Interviewer: What chemical problem does this site pose?

Designer: The target, a bacterial plasmid maintenance system killer protein, presents a surface where aspartates and polar loops lie among hydrophobic side chains. An antibody Fv has to cover the oily parts while finding partners for the polar groups it takes out of water. Both the structures and the binding outcomes here are computational predictions, not experimental measurements.

Interviewer: The target sequence is: MIINFADKVTEDIFNGLDSKAARSVPQTIWRTAVRKLDMINAAAEIRDLRVPPANRLEKLKGNLSDFYSIRINDQYRIIFRWNNHNAEDVLITDYH

The starting Fv, numbered sequentially along each chain, is: VH: QVQLQESGPGLVKPSETLSLTCTVSGFSISRYNWHWVRQAPGKGLEWLGVIKSRGGALYNTPFTSRLTISVDTSKNQFSLKLSSVTAADTAVYYCARDEALAYDHWGQGTLVTVSS VL: EIVLTQSPDFQSVTPKEKVTITCRASQSISTILHWYQQKPDQSPKLLIKHAYTLQSGIPSRFSGSGSGTDFTLTINSLEAEDAATYYCQQTFASTVTFGQGTKLEIK

Folding the sequences together gives this model.
């Protein structure tokens, strides 16, 4: 389950709020972003997020080594910590 | 309320080891990542490294041979040791808490002067 | 290493005016950029995290924007207490870096 978000933008998108903060992420990706966030919220184990393969589940390195990543599209990703069945510090990130 | 406090000697001789401790109160040190940052007089902020809650440390490239960051969970403290110091290591040293990749709590800072 | 270049280095500003500070990254850091305020003889204070998100307890006159390489901190109506040095920080890369700082003074 998702227990918290790293920023207001990600929280508002997950909650379906059309806020000024949420609009910093293009509305064209909101439906996919919510669907991917729902997958993270429903996952019991980190390995559940290997499906679908388009998630491209990976563990990040360096300063981000506590985080996993799944893709929204070629530009946007969701990064999050995983601790005992829970996702923490969930963040939509613009990877361009 | 989370509070961080740096402690250690304010004066260190050249070639010796600078040793500082950050004492954390109000929260368990084992739940977060913890950083050391320094600021030379009149200069900007320089990241030194991090000790991670899951274990292990990552150091800024110039310091990899001289810097050790460690944790003592029984005392709720983490520490910095910087060996072979020179006058260039004179700075205010800060400890900081990592919350979702941003540093939301900082110690008050402690000045360490490297002088003969 | 990712270099963060702030502009301007220094600005003298009249109270109630709008202030804009920029931070440019040498390569894309997504939105993983944070803004800090530091007053003389004080620790840095987190203002904005993840480019946009106002930290709890920070006045709403502060705002942040940007993504990729170009970021902005805005103070909409400057107050005397806002005289300080401002730093951007990236935590995207394996090595954390700060901008060189922007000093704001009151006219």
């Amino acid at each position: 389950m998702i227990i918290n978000f790293a920023d207001k933008v990600t929280e508002d998108i997950f909650n379906g709020l059309d806020s000024k903060a949420a609009r910093s992420v293009p509305q064209t990706i909101w439906r996919t972003a919510v669907r991917k966030l729902d997958m993270i919220n429903a996952a019991a184990e980190i390995r559940d997020l290997r499906v679908p393969p388009a998630n491209r589940l990976e563990k990040l390195k360096g300063n981000l080594s506590d985080f996993y990543s799944i893709r929204i599209n070629d530009q946007y990703r969701i990064i999050f910590r995983w601790n005992n069945h829970n996702a923490e510090d969930v963040l939509i990130t613009d990877y361009h | 309320q989370v509070q961080l406090q740096e402690s250690g000697p304010g004066l260190v001789k050249p070639s010796e080891t600078l040793s500082l401790t950050c004492t954390v109160s109000g929260f368990s040190i084992s739940r977060y990542n913890w950083h050391w940052v320094r600021q030379a007089p009149g200069k900007g902020l320089e990241w030194l490294g991090v000790i991670k809650s899951r274990g292990g440390a990552l150091y800024n490239t110039p310091f990899t041979s001289r810097l050790t960051i460690s944790v003592d969970t029984s005392k709720n403290q983490f520490s910095l040791k910087l060996s072979s110091v020179t006058a260039a290591d004179t700075a205010v040293y800060y400890c900081a808490r990592d919350e979702a990749l941003a540093y939301d709590h900082w110690g008050q800072g402690t000045l360490v002067t490297v002088s003969s | 290493e990712i270099v963060l270049t702030q502009s301007p280095d220094f600005q003298s500003v009249t109270p109630k005016e709008k202030v804009t500070i920029t931070c440019r990254a040498s390569q894309s850091i997504s939105t993983i950029l944070h803004w800090y305020q530091q007053k003389p003889d004080q620790s840095p204070k987190l203002l904005i995290k993840h480019a946009y998100t106002l930290q709890s307890g920070i006045p709403s006159r502060f705002s942040g924007s940007g993504s990729g390489t170009d970021f902005t901190l805005t103070i909409n109506s400057l107050e005397a207490e806002d005289a300080a040095t401002y730093y951007c920080q990236q935590t995207f890369a394996s090595t954390v870096t700060f901008g060189q700082g922007t000093k704001l003074e009151i006219k």

We compare each variant with the incumbent, the best design so far. How does VH K52Y, in CDR-H2, fare?

Designer: The calculation strongly disfavors it. The lysine hydrogen-bonds to target S65 and the backbone of target N63, whereas the tyrosine variant has no reliable pose. A rigid ring probably cannot follow the lysine's flexible reach.

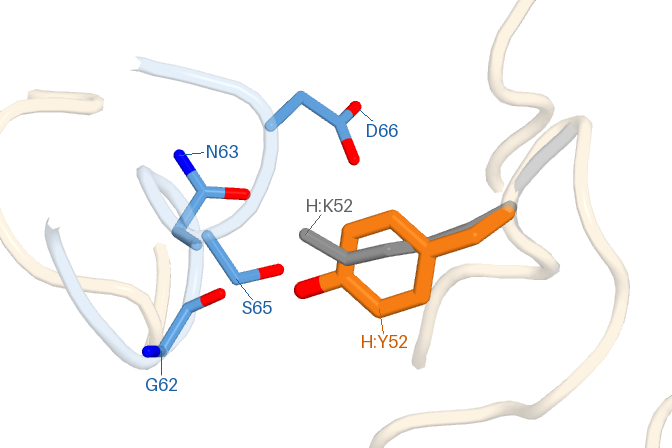
VH K52Y is overlaid on the incumbent's pose, with the old side chain gray, the new one orange, and target G62, N63, S65 and D66 blue. Here and below, any dashes link polar atoms that lie close in one sampled model; a bond that most other predictions lack is treated as absent in the text.

Interviewer: What about VL S94L, in CDR-L3?

Designer: It is heavily disfavored. Serine rests against target G62, and with leucine the binding geometry becomes uncertain. So close to the target's backbone, there may be little room for a larger group.

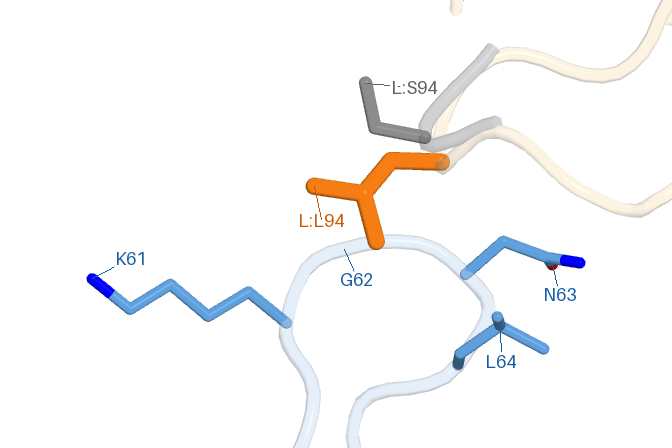
VL S94L is laid onto the incumbent's pose beside target K61, G62, N63 and L64.

Interviewer: And VL V96I, in the same loop?

Designer: The calculation disfavors it by a wide margin. Valine only grazes target N63, yet isoleucine leaves no dependable pose. That light contact does not explain so large an effect.

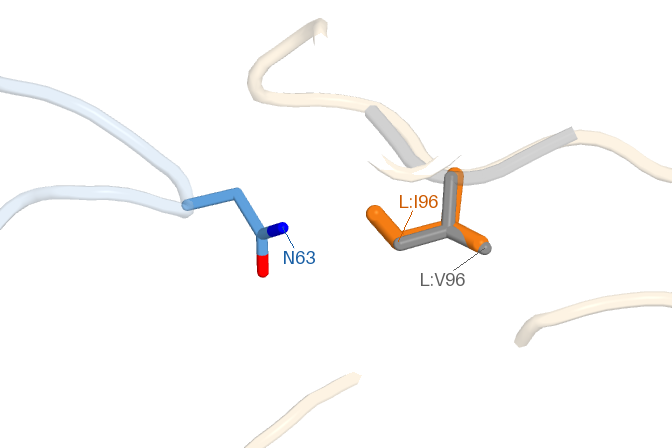
VL V96I is shown with target N63.

Interviewer: What does VH K52N do?

Designer: It is strongly disfavored. Asparagine can donate hydrogen bonds, but no convincing complex emerges. Since tyrosine also fares badly, I infer that engaging target N63 and S65 calls for lysine's length, flexibility or charge.

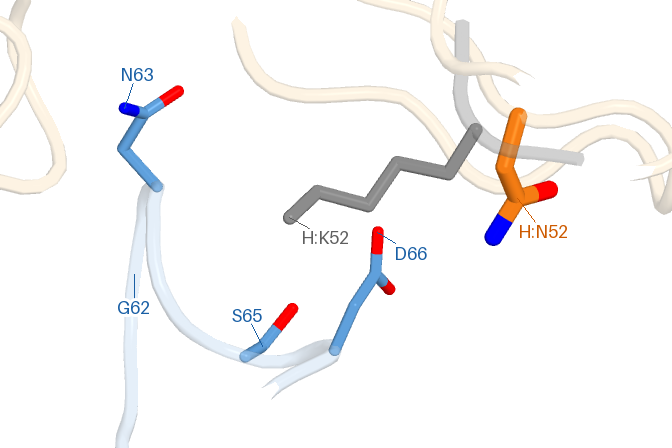
VH K52N is superimposed on the incumbent's pose near target G62, N63, S65 and D66.

Interviewer: How about VL V96S?

Designer: This is sharply disfavored too. Valine's faint contact with target N63 gives way to an unresolved pose. With both larger and smaller residues losing, valine may be a close fit that supports CDR-L3.

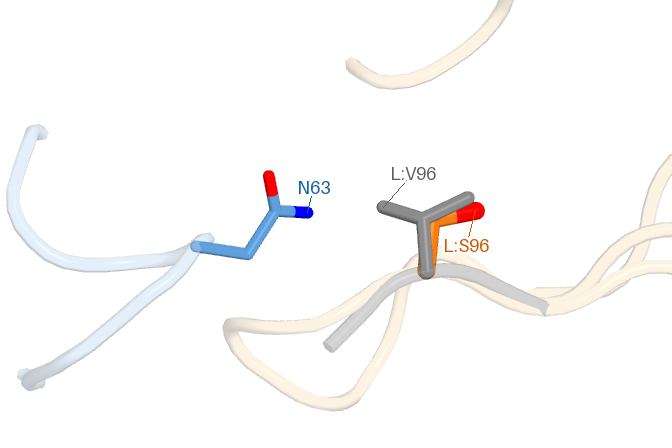
VL V96S is laid onto the incumbent's pose next to target N63.

Interviewer: In CDR-H3, what comes of VH A100L?

Designer: The calculation heavily disfavors it. Alanine nestles against target A6 and D89, while the leucine variant cannot be placed with confidence. The space likely suits a methyl group and little more.

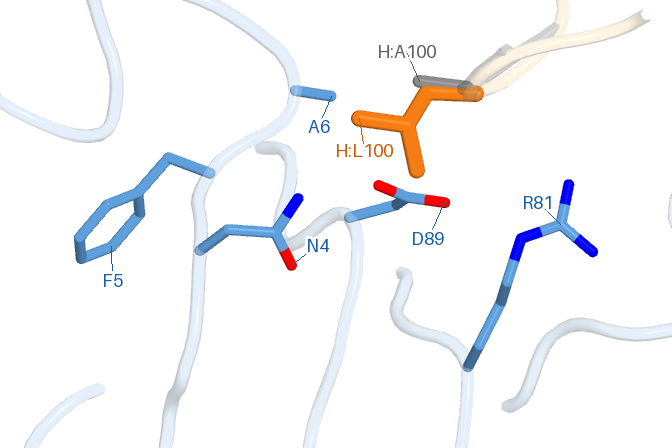
VH A100L is overlaid on the incumbent's pose among target N4, F5, A6, R81 and D89.

Interviewer: Suppose VH N33K, in CDR-H1, comes with VL Y52N, in CDR-L2?

Designer: Together they are strongly disfavored. VH N33 hydrogen-bonds to target D66, and VL Y52 lies against target V9 and S24. The variant has no trustworthy pose, and the loss cannot be assigned to either replacement alone.

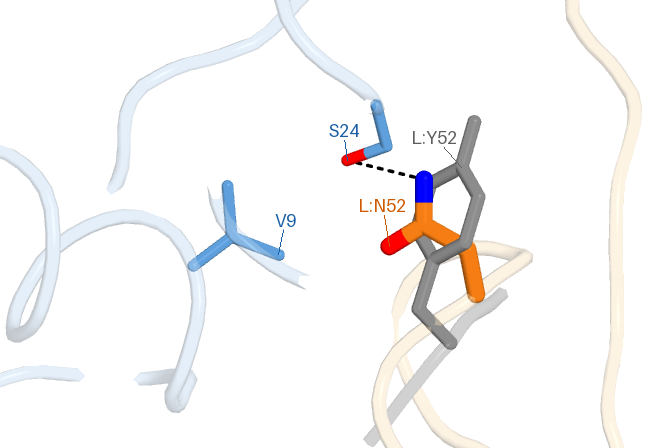
VL Y52N is shown beside target V9 and S24.

Interviewer: And VL T31L, in CDR-L1?

Designer: It is disfavored by a large margin. Threonine skims target I92, T93 and D94, and with leucine the model settles on no clear arrangement. Extra bulk or the missing hydroxyl could be responsible.

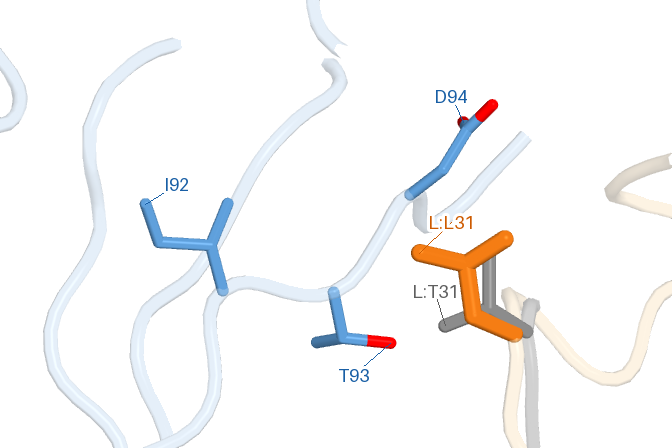
VL T31L is set onto the incumbent's pose next to target I92, T93 and D94.

Interviewer: What happens with VL S28D, also in CDR-L1?

Designer: The calculation disfavors it. Serine hydrogen-bonds to the backbone of target H96, and the aspartate variant's pose is uncertain. Aspartate may suit that spot less because it adds charge and lacks serine's donor group.

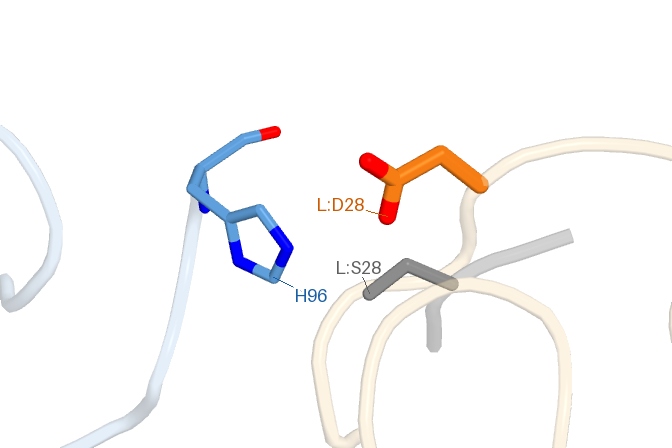
VL S28D appears with target H96.

Interviewer: How does VH H35T, in CDR-H1, compare?

Designer: The calculation is essentially indifferent, so the starting design remains the incumbent. Histidine brushes target N63, and threonine makes no lasting target contact. VH K52 gains packing against target N63 but loses its hydrogen bond to target S65, changes that may offset each other.

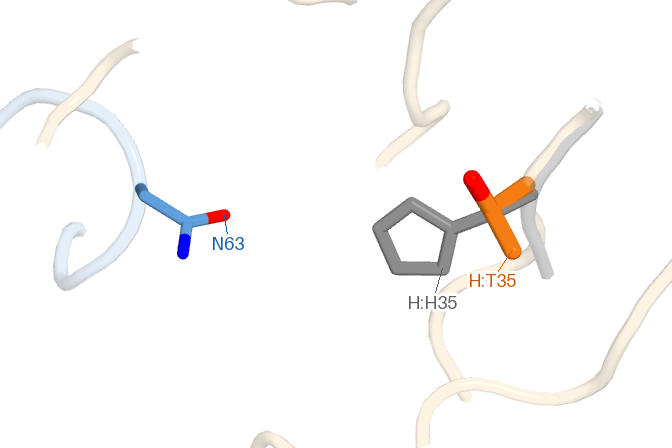
VH H35T is drawn with target N63.

Interviewer: What about VL Y52S?

Designer: It is strongly favored by the calculation and becomes the incumbent. Tyrosine packs against target V9 and S24, while serine only grazes V9. Less contact does not itself explain a gain, but the ring may hinder the seating of the Fv. The earlier asparagine here came with a second replacement, so it cannot test that idea.

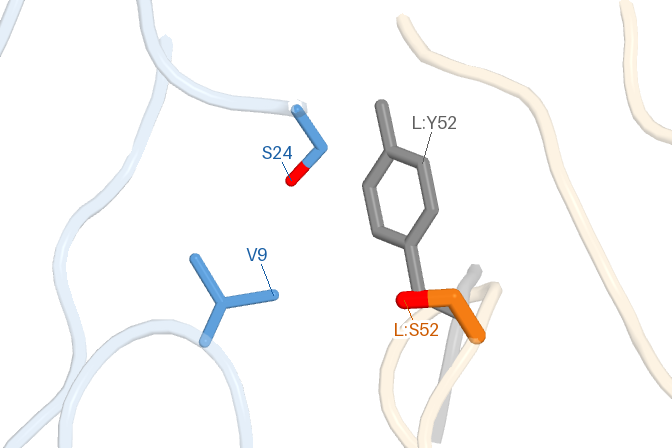
VL Y52S is shown near target V9 and S24.

Interviewer: On that background, how do VL S28R and VL V96D fare together?

Designer: The pair is heavily disfavored. In the incumbent, VL S28 now only brushes target H96, and VL V96 still grazes target N63. The variant yields no credible pose. Other results at VL V96 make the aspartate suspect, but the arginine may contribute.

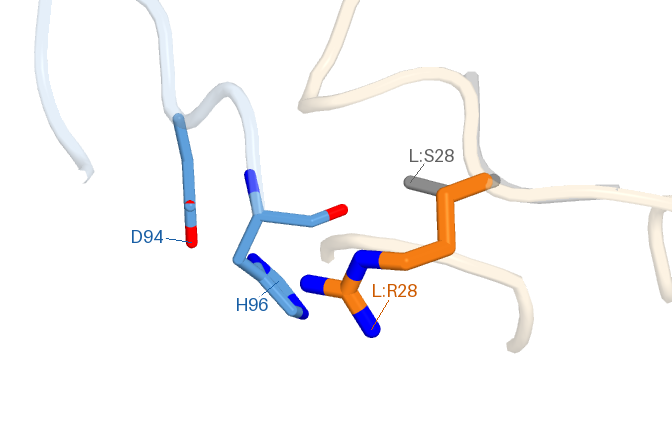
VL S28R is overlaid on the incumbent's pose beside target D94 and H96.

Interviewer: And VL S94D?

Designer: The calculation disfavors it. Serine now lightly touches target G62 and N63. Aspartate packs against that glycine and hydrogen-bonds to the asparagine's backbone, and VL S30 gains a hydrogen bond to target T93. These contacts do not explain the loss. As with leucine, size may matter, here perhaps with the added cost of stripping water from a charge.

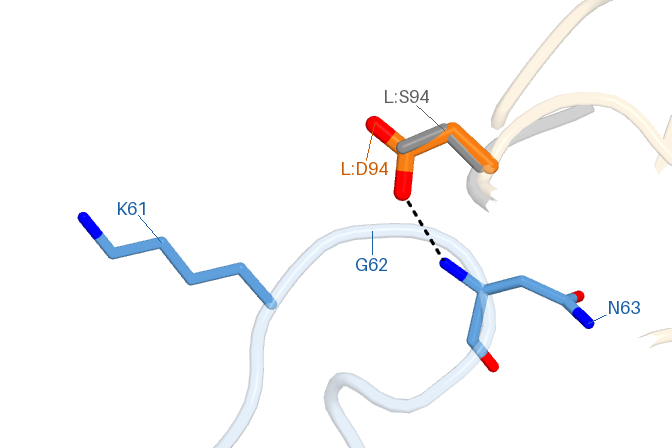
VL S94D is drawn alongside target K61, G62 and N63.

Interviewer: What of VH R54S, in CDR-H2, with VH D98E, in CDR-H3?

Designer: The calculation favors this variant, and both replacements carry forward. The arginine barely reaches target D66 and W82, and serine has no steady contact. VH D98 has no steady contact either, but the longer glutamate forms a salt bridge with target R81, although it approaches the like charge of target D66. VH K52 gains a salt bridge to target D66 and loses hydrogen bonds to target S65 and the backbone of target G62. Better charge pairing is a plausible cause, but neither replacement is isolated.

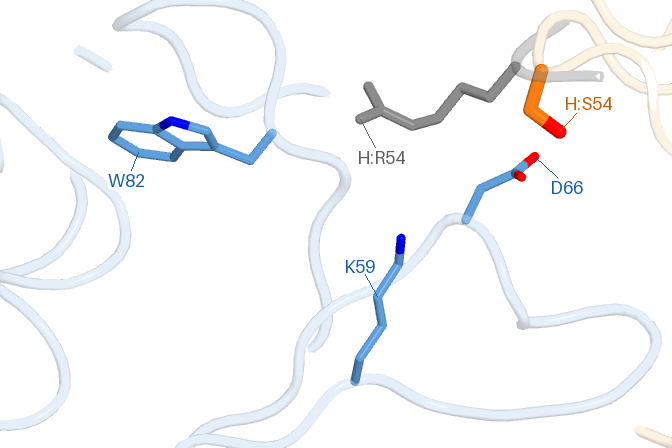
VH R54S is shown with target K59, D66 and W82.

Interviewer: How does VL T91N, in CDR-L3, do?

Designer: It is disfavored. Threonine's backbone hydrogen-bonds to target N63, whereas asparagine merely skims target N63 and L64. The branched threonine side chain may hold its own backbone in position for that bond.

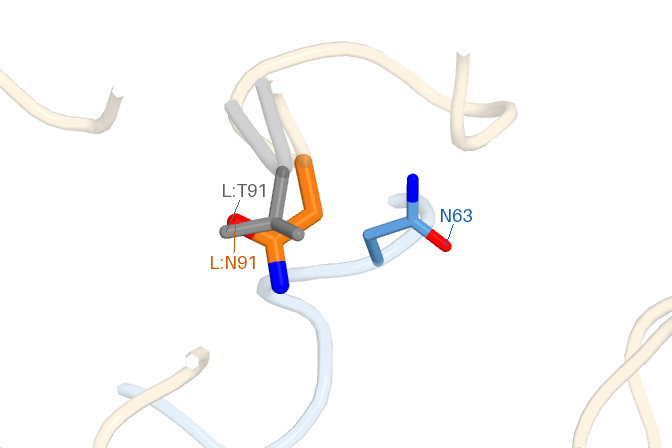
VL T91N appears beside target N63.

Interviewer: And VL T95P, in the same loop?

Designer: This one is favored by the calculation and becomes the incumbent. Neither residue keeps any steady contact with the target. Elsewhere, VH K52 regains its hydrogen bond to target S65, and VH E98 no longer sits close to target D66. Proline restricts the backbone, so it may act indirectly through loop shape.

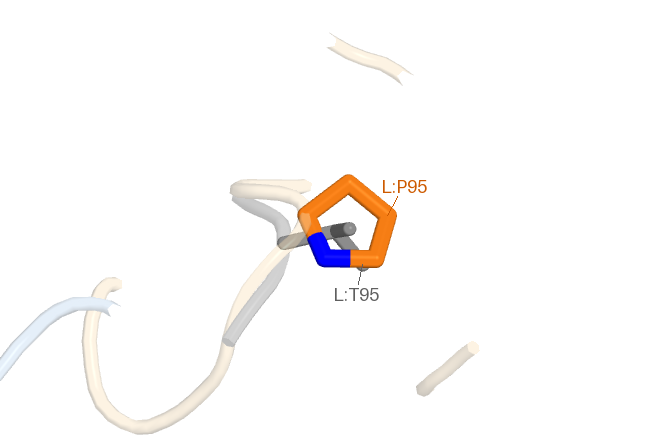
VL T95P is shown with no target residue near enough to draw.

Interviewer: What about VH N33D together with VL H50W, in CDR-L2?

Designer: The calculation strongly disfavors the combination. VH N33 hydrogen-bonds to target D66, and VL H50 lies against target A6, D7 and L91. The variant has no reliable pose. Aspartate could repel target D66 and tryptophan could crowd its neighbors, but their effects cannot be separated.

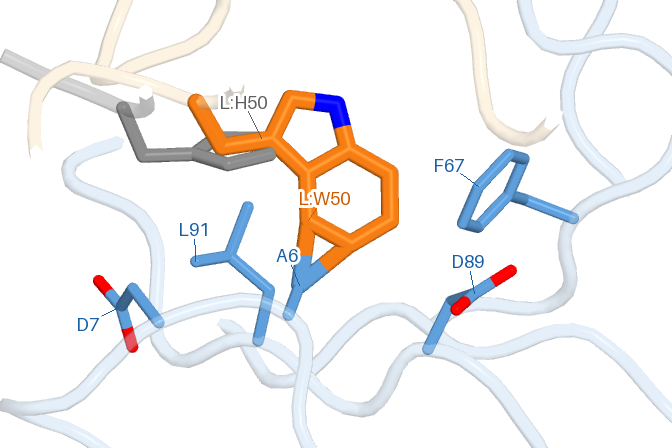
VL H50W is drawn among target A6, D7, F67, D89 and L91.

Interviewer: Which design comes out best overall?

Designer: The one carrying VH R54S, VH D98E, VL Y52S and VL T95P. The calculation strongly favors it over the start, and its interface is predicted with confidence.

Its sequence is: VH: QVQLQESGPGLVKPSETLSLTCTVSGFSISRYNWHWVRQAPGKGLEWLGVIKSSGGALYNTPFTSRLTISVDTSKNQFSLKLSSVTAADTAVYYCAREEALAYDHWGQGTLVTVSS VL: EIVLTQSPDFQSVTPKEKVTITCRASQSISTILHWYQQKPDQSPKLLIKHASTLQSGIPSRFSGSGSGTDFTLTINSLEAEDAATYYCQQTFASPVTFGQGTKLEIK

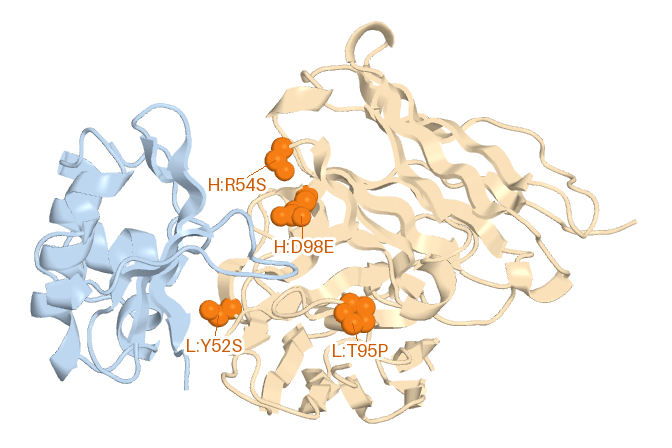
The whole final complex shows the target in pale blue and the binder in pale orange, with side chains that differ from the start as orange spheres.

Interviewer: So what does this target want from a binder?

Designer: The predictions favor polar partners for the target loop from G62 to D66. A long, positive VH K52 reaches target N63, S65 and D66, a neutral VH N33 bonds to target D66, and the backbone of VL T91 meets target N63. Glutamate at VH 98, favored together with serine at VH 54, pairs with target R81.

Hydrophobic and aromatic side chains supply the modeled packing: VH L58 on target G62, VH L101 on target L64 and F67, VL I32 and VL H50 on target L91, and VL F92 on target Y95.

The predictions also favor small residues at VH 100, VL 52 and VL 94, serine at VL 28, threonine at VL 31 and VL 91, and proline followed by valine at VL 95 and VL 96. They argue against adding bulk at the small positions, giving up the VH 52 lysine, or assuming that a residue with little target contact is free to change.